# Minibinder substitutions against Bacillus mycoides methyltransferase BcerKBAB4_4222

Target, the uncharacterized methyltransferase BcerKBAB4_4222: MGTEFNGLFDEWAHTYDSFVQGEDIQYKEVFAHYEDILEDVVNKSFGNVLEFGVGTGNLTNKLLLAGRTVYGIEPSREMRTIAKEKLPKEFSITEGDFLSFEVPNSIDTIVSTYAFHHLTDDEKDVAIAKYSQLLNKGGKIVFADTIFADQDAYDKTVEAAKQRGFHQLANDLQTEYYTRIPIMQSIFENNGFHVTFTRLNHFVWVMEATKQ

Starting minibinder, 71 residues: GGYSYNIFDLKILVMYLFKENLPDIYEPSPGLSPEEKAEKFVEKQKDKFAEKQYQKAYRFALALVKAYEAQ

The two are predicted to dock like this:
């Protein structure tokens, strides 16, 4: 899974990992190919990058190593502190969220991983409209997140989680705002983007949108 | 309000908050069960998480109490 437990909280981290391992098993497929998913987002980015949902900085670190200038937005003071300890001192991270943020410079690419499903479809539409105003022609949105091809795919995935005894995953699928490709495509297109969707694992797709 | 996190980031956030708040968790009477300690901890940190994630935060907090006390 992730490796950040190994550095900051060493004194009991592996004992903690063993106690929560049952939770991790339910989400194994959601995080399948995690490093490749992050690299795919990095490879699709360019220029000045605005990152939403920095979290502990895994994607941020890869963007910085690839030579991107990154402006990070993270709502949690605690998560911003964790990220700053891990990342270069000059890294810019400020308080905000998908809908409320400030940036000091022009932005070429907007990125996020494993976070956009926290917004309702109406909030997703508001967010994409804001990003359209922020980006110049040729600017990009590159989001990797769990989405579903259609309602049937969603229903089958929820049922499969229940059948496997993955009740926490099943609950997440039903209480978060995972969207469907036709809805998300309409949101992007109505806001002036051309978008492609590429499946990266059983749950996660990358959405690559370019402002026309 | 509190924000939703993927399961991976939530585990890290809960661990960070737990470590920061060890005195508050363990200063009260030693008669509290691990479950009671975890519940009180999550209650004090409710503004850090989306409401739909309180049960996950509790399970992670309980695992932290157990891991901490096993040391």
């Amino acid at each position: 899974m992730g490796t950040e437990f190994n550095g900051l909280f060493d004194e009991w981290a592996h004992t903690y990992d063993s106690f929560v391992q049952g939770e991790d098993i339910q989400y194994k497929e959601v995080f399948a190919h995690y490093e490749d998913i992050l690299e795919d987002v990095v490879n699709k980015s360019f220029g000045n990058v605005l990152e939403f949902g920095v979290g502990t900085g895994n994607l941020t670190n890869k963007l910085l190593l690839a030579g991107r200038t990154v402006y990070g937005i993270e709502p949690s003071r605690e998560m911003r502190t964790i990220a700053k300890e891990k990342l270069p001192k000059e890294f810019s991270i400020t308080e905000g969220d998908f809908l409320s943020f400030e940036v000091p410079n022009s932005i070429d690419t907007i990125v996020s991983t494993y976070a956009f499903h926290h917004l309702t479809d109406d909030e997703k539409d508001v967010a994409i409209a804001k990003y359209s105003q922020l980006l110049n022609k040729g600017g990009k949105i590159v989001f990797a997140d769990t989405i579903f091809a259609d309602q049937d795919a969603y229903d089958k995935t929820v049922e499969a989680a229940k059948q496997r005894g993955f009740h926490q995953l099943a609950n997440d699928l039903q209480t978060e705002y995972y969207t469907r490709i036709p809805i998300m495509q309409s949101i992007f297109e109505n806001n002036g983007f051309h978008v492609t969707f590429t499946r990266l694992n059983h749950f996660v797709w990358v959405m690559e949108a370019t402002k026309q | 309000g509190g924000y939703s996190y993927n399961i991976f980031d939530l585990k890290i956030l809960v661990m960070y908050l737990f470590k920061e708040n060890l005195p508050d968790i363990y200063e009260p009477s030693p008669g509290l069960s691990p479950e009671e300690k975890a519940e009180k901890f999550v209650e004090k940190q409710k503004d850090k998480f989306a409401e739909k994630q309180y049960q996950k935060a509790y399970r992670f907090a309980l695992a932290l109490v157990k891991a901490y006390e096993a040391q």

The site includes an aromatic stretch (target Phe9, Trp12, Tyr16, Phe19), an acidic pair (Glu23, Asp24) beside Tyr27 and Phe31, and a patch around Met79. The binder meets it mainly through its opening loop and helices 1 and 3. All structures and binding outcomes here are computed, not measured. Each variant alters the parent sequence, meaning the best binder so far.

Variant 1. Tyr5→Phe removes the hydroxyl from a loop residue that hydrogen-bonds to target Glu74 and touches Met79. Its predicted binding outperforms the parent's, and it is kept. The ring now lies against target Ser76 and Met79, suggesting that the hydroxyl costs more to bury than its bond repays.

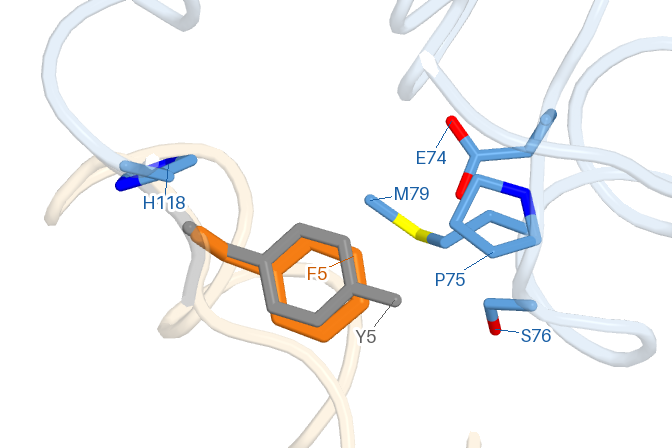
Tyr5→Phe near target Glu74, Ser76 and Met79, with the old side chain gray, the new orange and the target blue. Throughout, dashed lines are the polar contacts of just the one model drawn; only those that persist from model to model count as bonds in the text.

Variant 2. Phe8→Lys replaces a helix 1 ring resting on target Phe31. By the model's reckoning, this is a far weaker binder than the parent. No reliable pose emerges, plausibly because a charge is poorly tolerated at this hydrophobic contact.

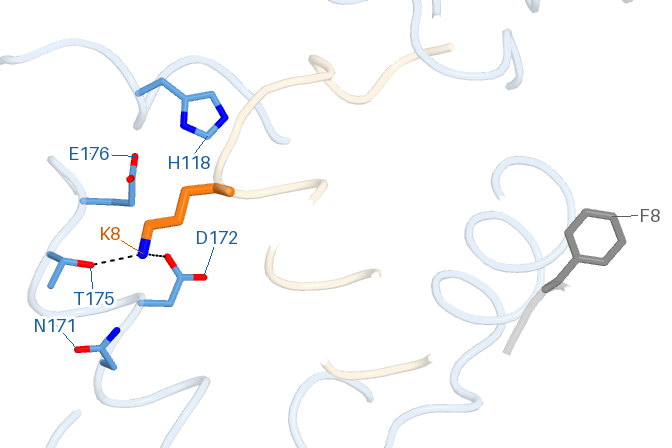
Phe8→Lys, with the parent overlaid on the new pose, and target His118, Asp172 and Glu176.

Variant 3. Phe8→Leu, Lys19→Met and Ala67→Gly change residues that respectively touch target Phe31, graze its N-terminus, and sit against its Thr15, Tyr16 and Phe19. They may render the binder less potent, though this prediction is uncertain. Leucine reaches target Phe31 and Tyr34, and methionine Phe5, Leu8 and Trp12, but glycine makes little contact. The lost methyl and a looser helix 3 could outweigh the gains.

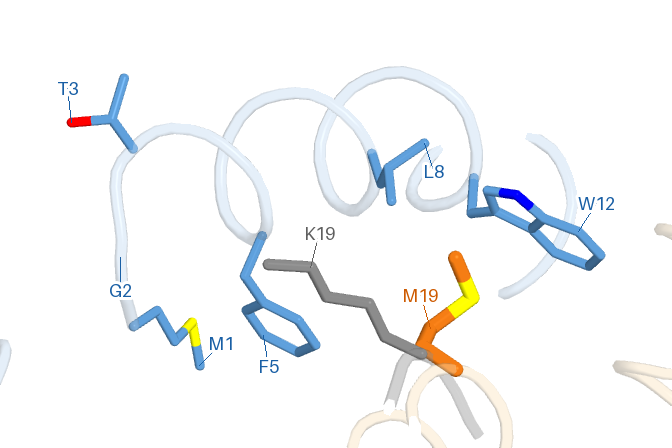
Lys19→Met near target Phe5, Leu8 and Trp12.

Variant 4. Lys11→His alters a helix 1 residue that touches target Tyr16 and forms salt bridges with Asp17 and Asp24. The variant should bind less tightly than the parent. Histidine hydrogen-bonds to target Tyr16 and touches Val20, but the bridges vanish. These acids likely need a long, positive side chain.

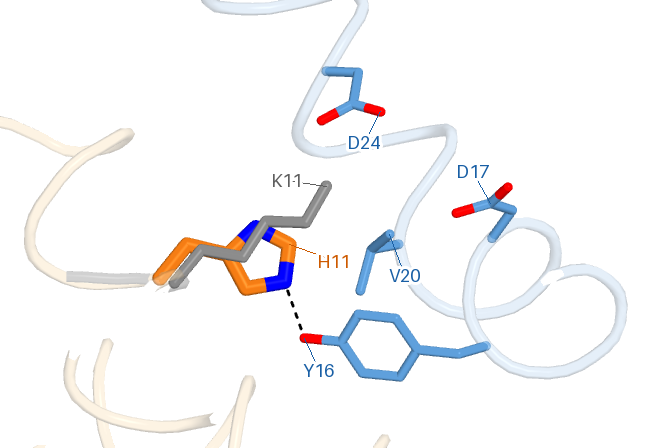
Lys11→His near target Tyr16, Asp17 and Asp24.

Variant 5. Lys19→Tyr puts a ring where helix 1 only brushes target Met1 and Gly2. Predicted binding is inferior to the parent's. Tyrosine hydrogen-bonds to target Trp12 and the Leu8 backbone, while binder Phe18 and Tyr68 lose that tryptophan, so the new ring may displace better contacts.

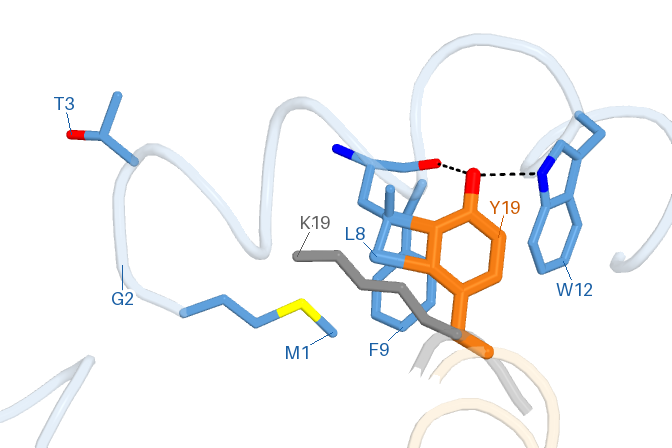
Lys19→Tyr near target Leu8, Phe9 and Trp12.

Variant 6. Phe8→Lys, at target Phe31, joins Glu39→Lys, off the interface in helix 2, and Arg59→Thr, whose helix 3 arginine bonds to target Glu23 and Gln168. In silico, the set should sharply lower affinity. The pose shifts: binder Lys8 bonds to the target's Phe19 backbone, and binder Phe5 leaves target Ser76 and Met79. Given variant 2, Phe8→Lys is the likeliest cause.

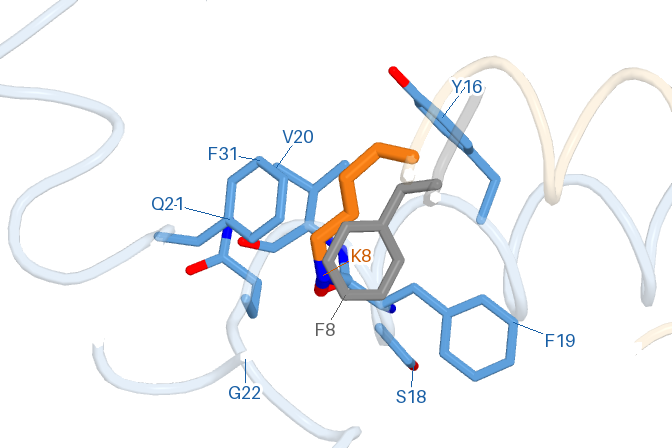
Phe8→Lys near target Phe19, Val20 and Phe31.

Variant 7. Ile7→Tyr and Tyr68→Met change a helix 1 contact with target Tyr27 and Phe31 and a helix 3 contact with target Trp12. Modelled binding underperforms the parent's. The new tyrosine hydrogen-bonds to target Asp24 and methionine retains Trp12, but binder Lys11 loses its bridge to target Asp17. Neither substitution can be singled out.

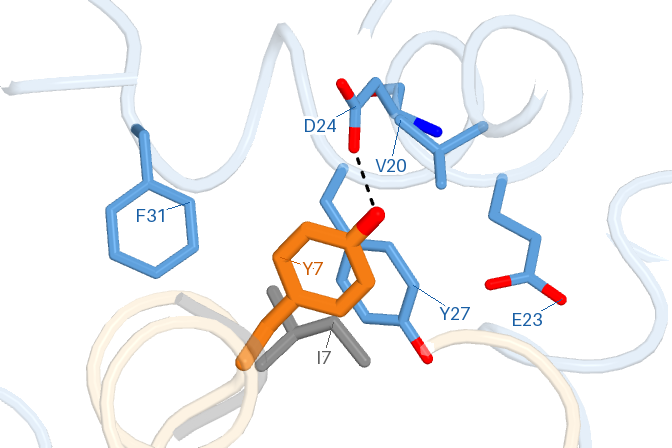
Ile7→Tyr near target Asp24, Tyr27 and Phe31.

Variant 8. Phe5→Tyr, Phe8→Lys and Tyr54→Arg alter, respectively, contacts with target Ser76 and Met79, a contact with target Phe31, and a helix 3 position with no steady partner. The model rates this a far weaker binder. It cannot be placed reliably, as with Phe8→Lys alone, which may suffice to explain it.

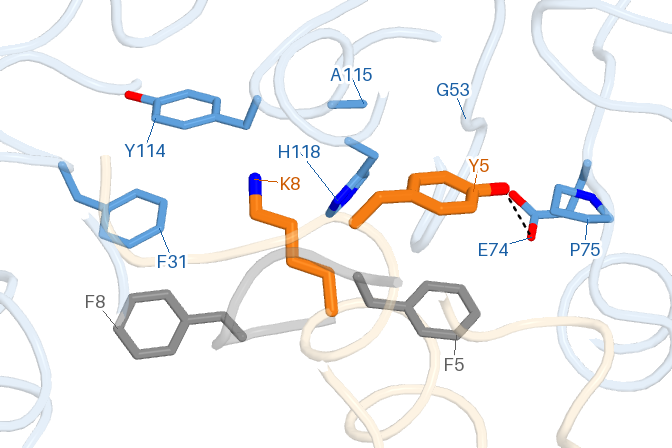
Phe5→Tyr and Phe8→Lys with target Phe31, Glu74 and Tyr114.

Variant 9. Ile7→Tyr, at target Tyr27 and Phe31, is paired with Arg59→Thr, which removes the salt bridge to target Glu23. The pair is predicted to render the binder more potent, and both are kept. Tyrosine hydrogen-bonds to the side chain and backbone of target Asp24, and both new residues touch target Glu23. Those bonds also form in variant 7, so context seems to matter: threonine may make room for the ring, or retaining binder Tyr68 may count.

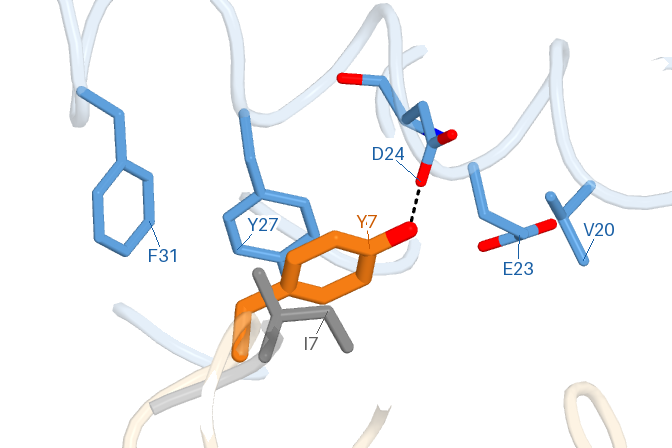
Ile7→Tyr near target Glu23, Asp24 and Tyr27.

Variant 10. Met15→Leu changes a helix 1 residue against target Phe5, Phe9 and Tyr16, and Gln71→Leu the C-terminal residue beside target Glu11 and Trp12. The variant should bind about as well as the parent, which stays. Binder Leu15 meets target Trp12 and Tyr16, apparently an even hydrophobic trade, and position 71 keeps its partners.

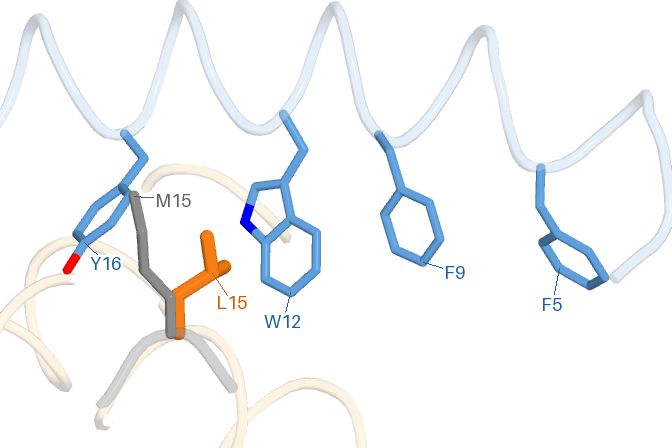
Met15→Leu near target Phe5, Phe9, Trp12 and Tyr16.

Variant 11. Phe5→Arg and Gln71→Val replace the ring on target Ser76 and Met79 and the glutamine by target Glu11 and Trp12. The expected binding is inferior to the parent's. Arginine hydrogen-bonds to target Ser76, and valine trades target Trp12 for Thr15. As in variant 1, position 5 may prefer nonpolar packing, although valine could contribute.

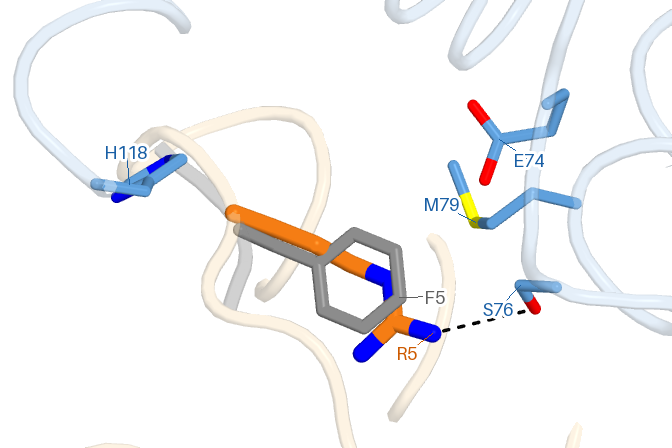
Phe5→Arg near target Glu74, Ser76 and Met79.

Variant 12. Phe8→Leu, Lys19→Met and Lys56→Thr change residues that respectively touch target Met1 and Phe31, skim target Leu8, and form a salt bridge from helix 3 to target Asp172. In silico, they should raise affinity slightly, and all are kept. Leucine contacts target Phe31 and Tyr34, methionine Trp12, and threonine Gln168. Added packing may help, and the contrast with variant 3 casts suspicion on Ala67→Gly, though the parents and position 56 also differ.

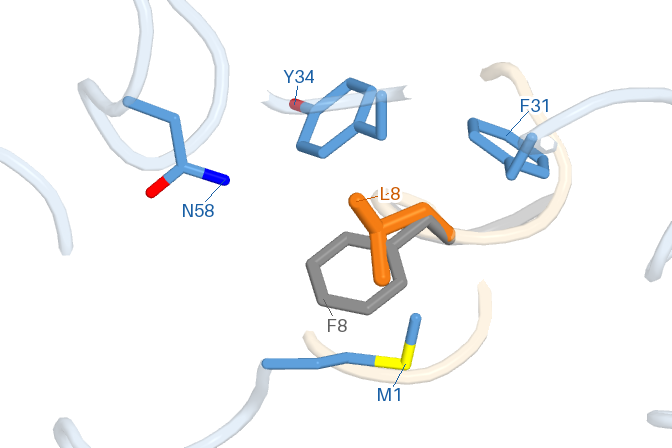
Phe8→Leu near target Phe31 and Tyr34.

Variant 13. Asn6→Leu replaces a loop residue bonded to the target's Tyr114 backbone. In helix 1, Ile12→Val changes contacts with target Thr56 and Ile82, and Leu13→Ile those with target Glu78 and Met79. Predicted binding falls far below the parent's. All keep their neighbours, but the hydrogen bond goes. That loss, or looser packing along the helix, may be responsible.

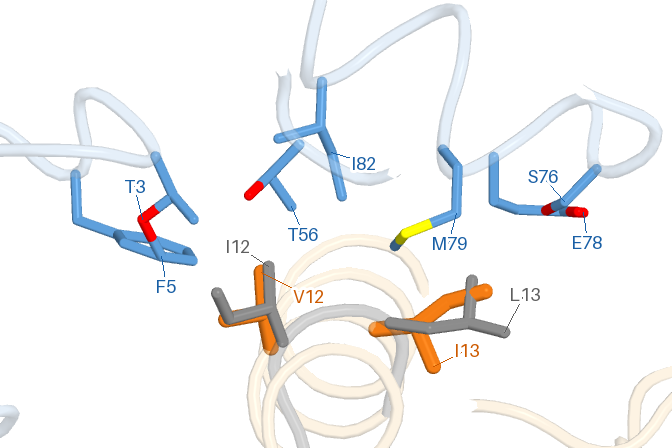
Ile12→Val and Leu13→Ile near target Thr56, Met79 and Ile82.

Variant 14. Glu20→Lys reverses a helix 1 charge with no lasting target contact. By the model's reckoning, this binder is about as good as the parent, which stays. Lysine lies near the like-charged target Arg77, perhaps too exposed to matter.

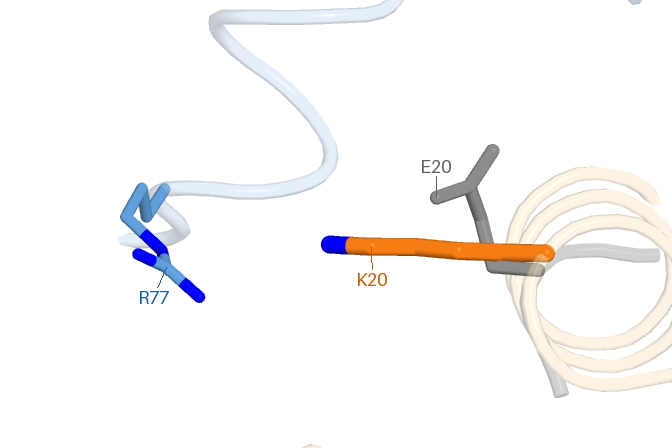
Glu20→Lys near target Arg77.

Variant 15. Met19→Arg, Lys52→Tyr and Thr56→His replace, respectively, a contact with target Trp12, a helix 3 lysine bonded to target Thr175 and Glu176, and a contact with target Gln168. They are predicted to render the binder less potent. Arginine bonds to the target's Phe5 backbone, tyrosine to its Glu176, and histidine to its Glu23, Tyr27 and Asp172. These hydrogen bonds apparently fail to repay the lost salt bridge and tryptophan contact.

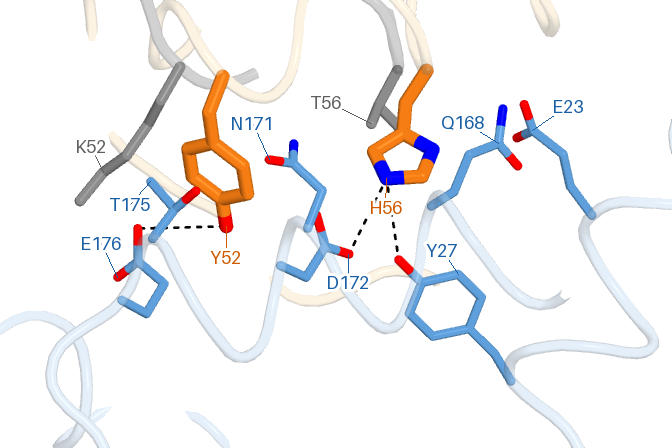
Lys52→Tyr and Thr56→His near target Glu23, Asp172 and Glu176.

Variant 16. Tyr3→Val shrinks a loop residue on target Pro75, and Gln71→Thr one contacting target Trp12 and Thr15. The variant should bind about as well as the parent and is not adopted. Valine still meets target Pro75 and threonine moves to target Glu11, suggesting tolerant chain ends.

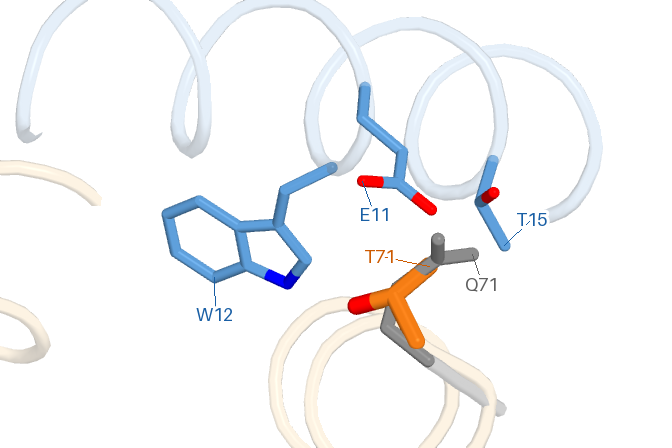
Gln71→Thr near target Glu11, Trp12 and Thr15.

The best design is variant 12, predicted to bind far better than the start. It carries Tyr5→Phe, Ile7→Tyr, Phe8→Leu, Lys19→Met, Lys56→Thr and Arg59→Thr.

Final sequence: GGYSFNYLDLKILVMYLFMENLPDIYEPSPGLSPEEKAEKFVEKQKDKFAEKQYQTAYTFALALVKAYEAQ

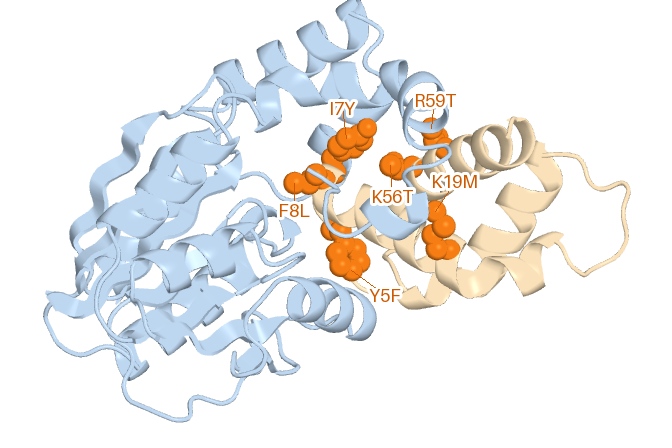
The final complex, with the target pale blue, the binder pale orange and substituted side chains as orange spheres.

The predictions favor an interface carried by the binder's opening loop and helix 1. Position 5 suits phenylalanine against target Met79, and position 8 a hydrophobic side chain against target Phe31. Binder Lys11 pairs with target Asp24, as does binder Tyr7, which is favored together with Thr59. Binder Met15, Met19, Ala67 and Tyr68 cover the target's aromatic stretch. Binder Asn6, Ile12, Leu13 and Lys52 are best retained, although each is tested only in combination, while positions 3, 20 and 71 appear tolerant. The predictions disfavor lysine at 8 above all, along with histidine at 11, tyrosine at 19, and most trades of established contacts for extra hydrogen bonds.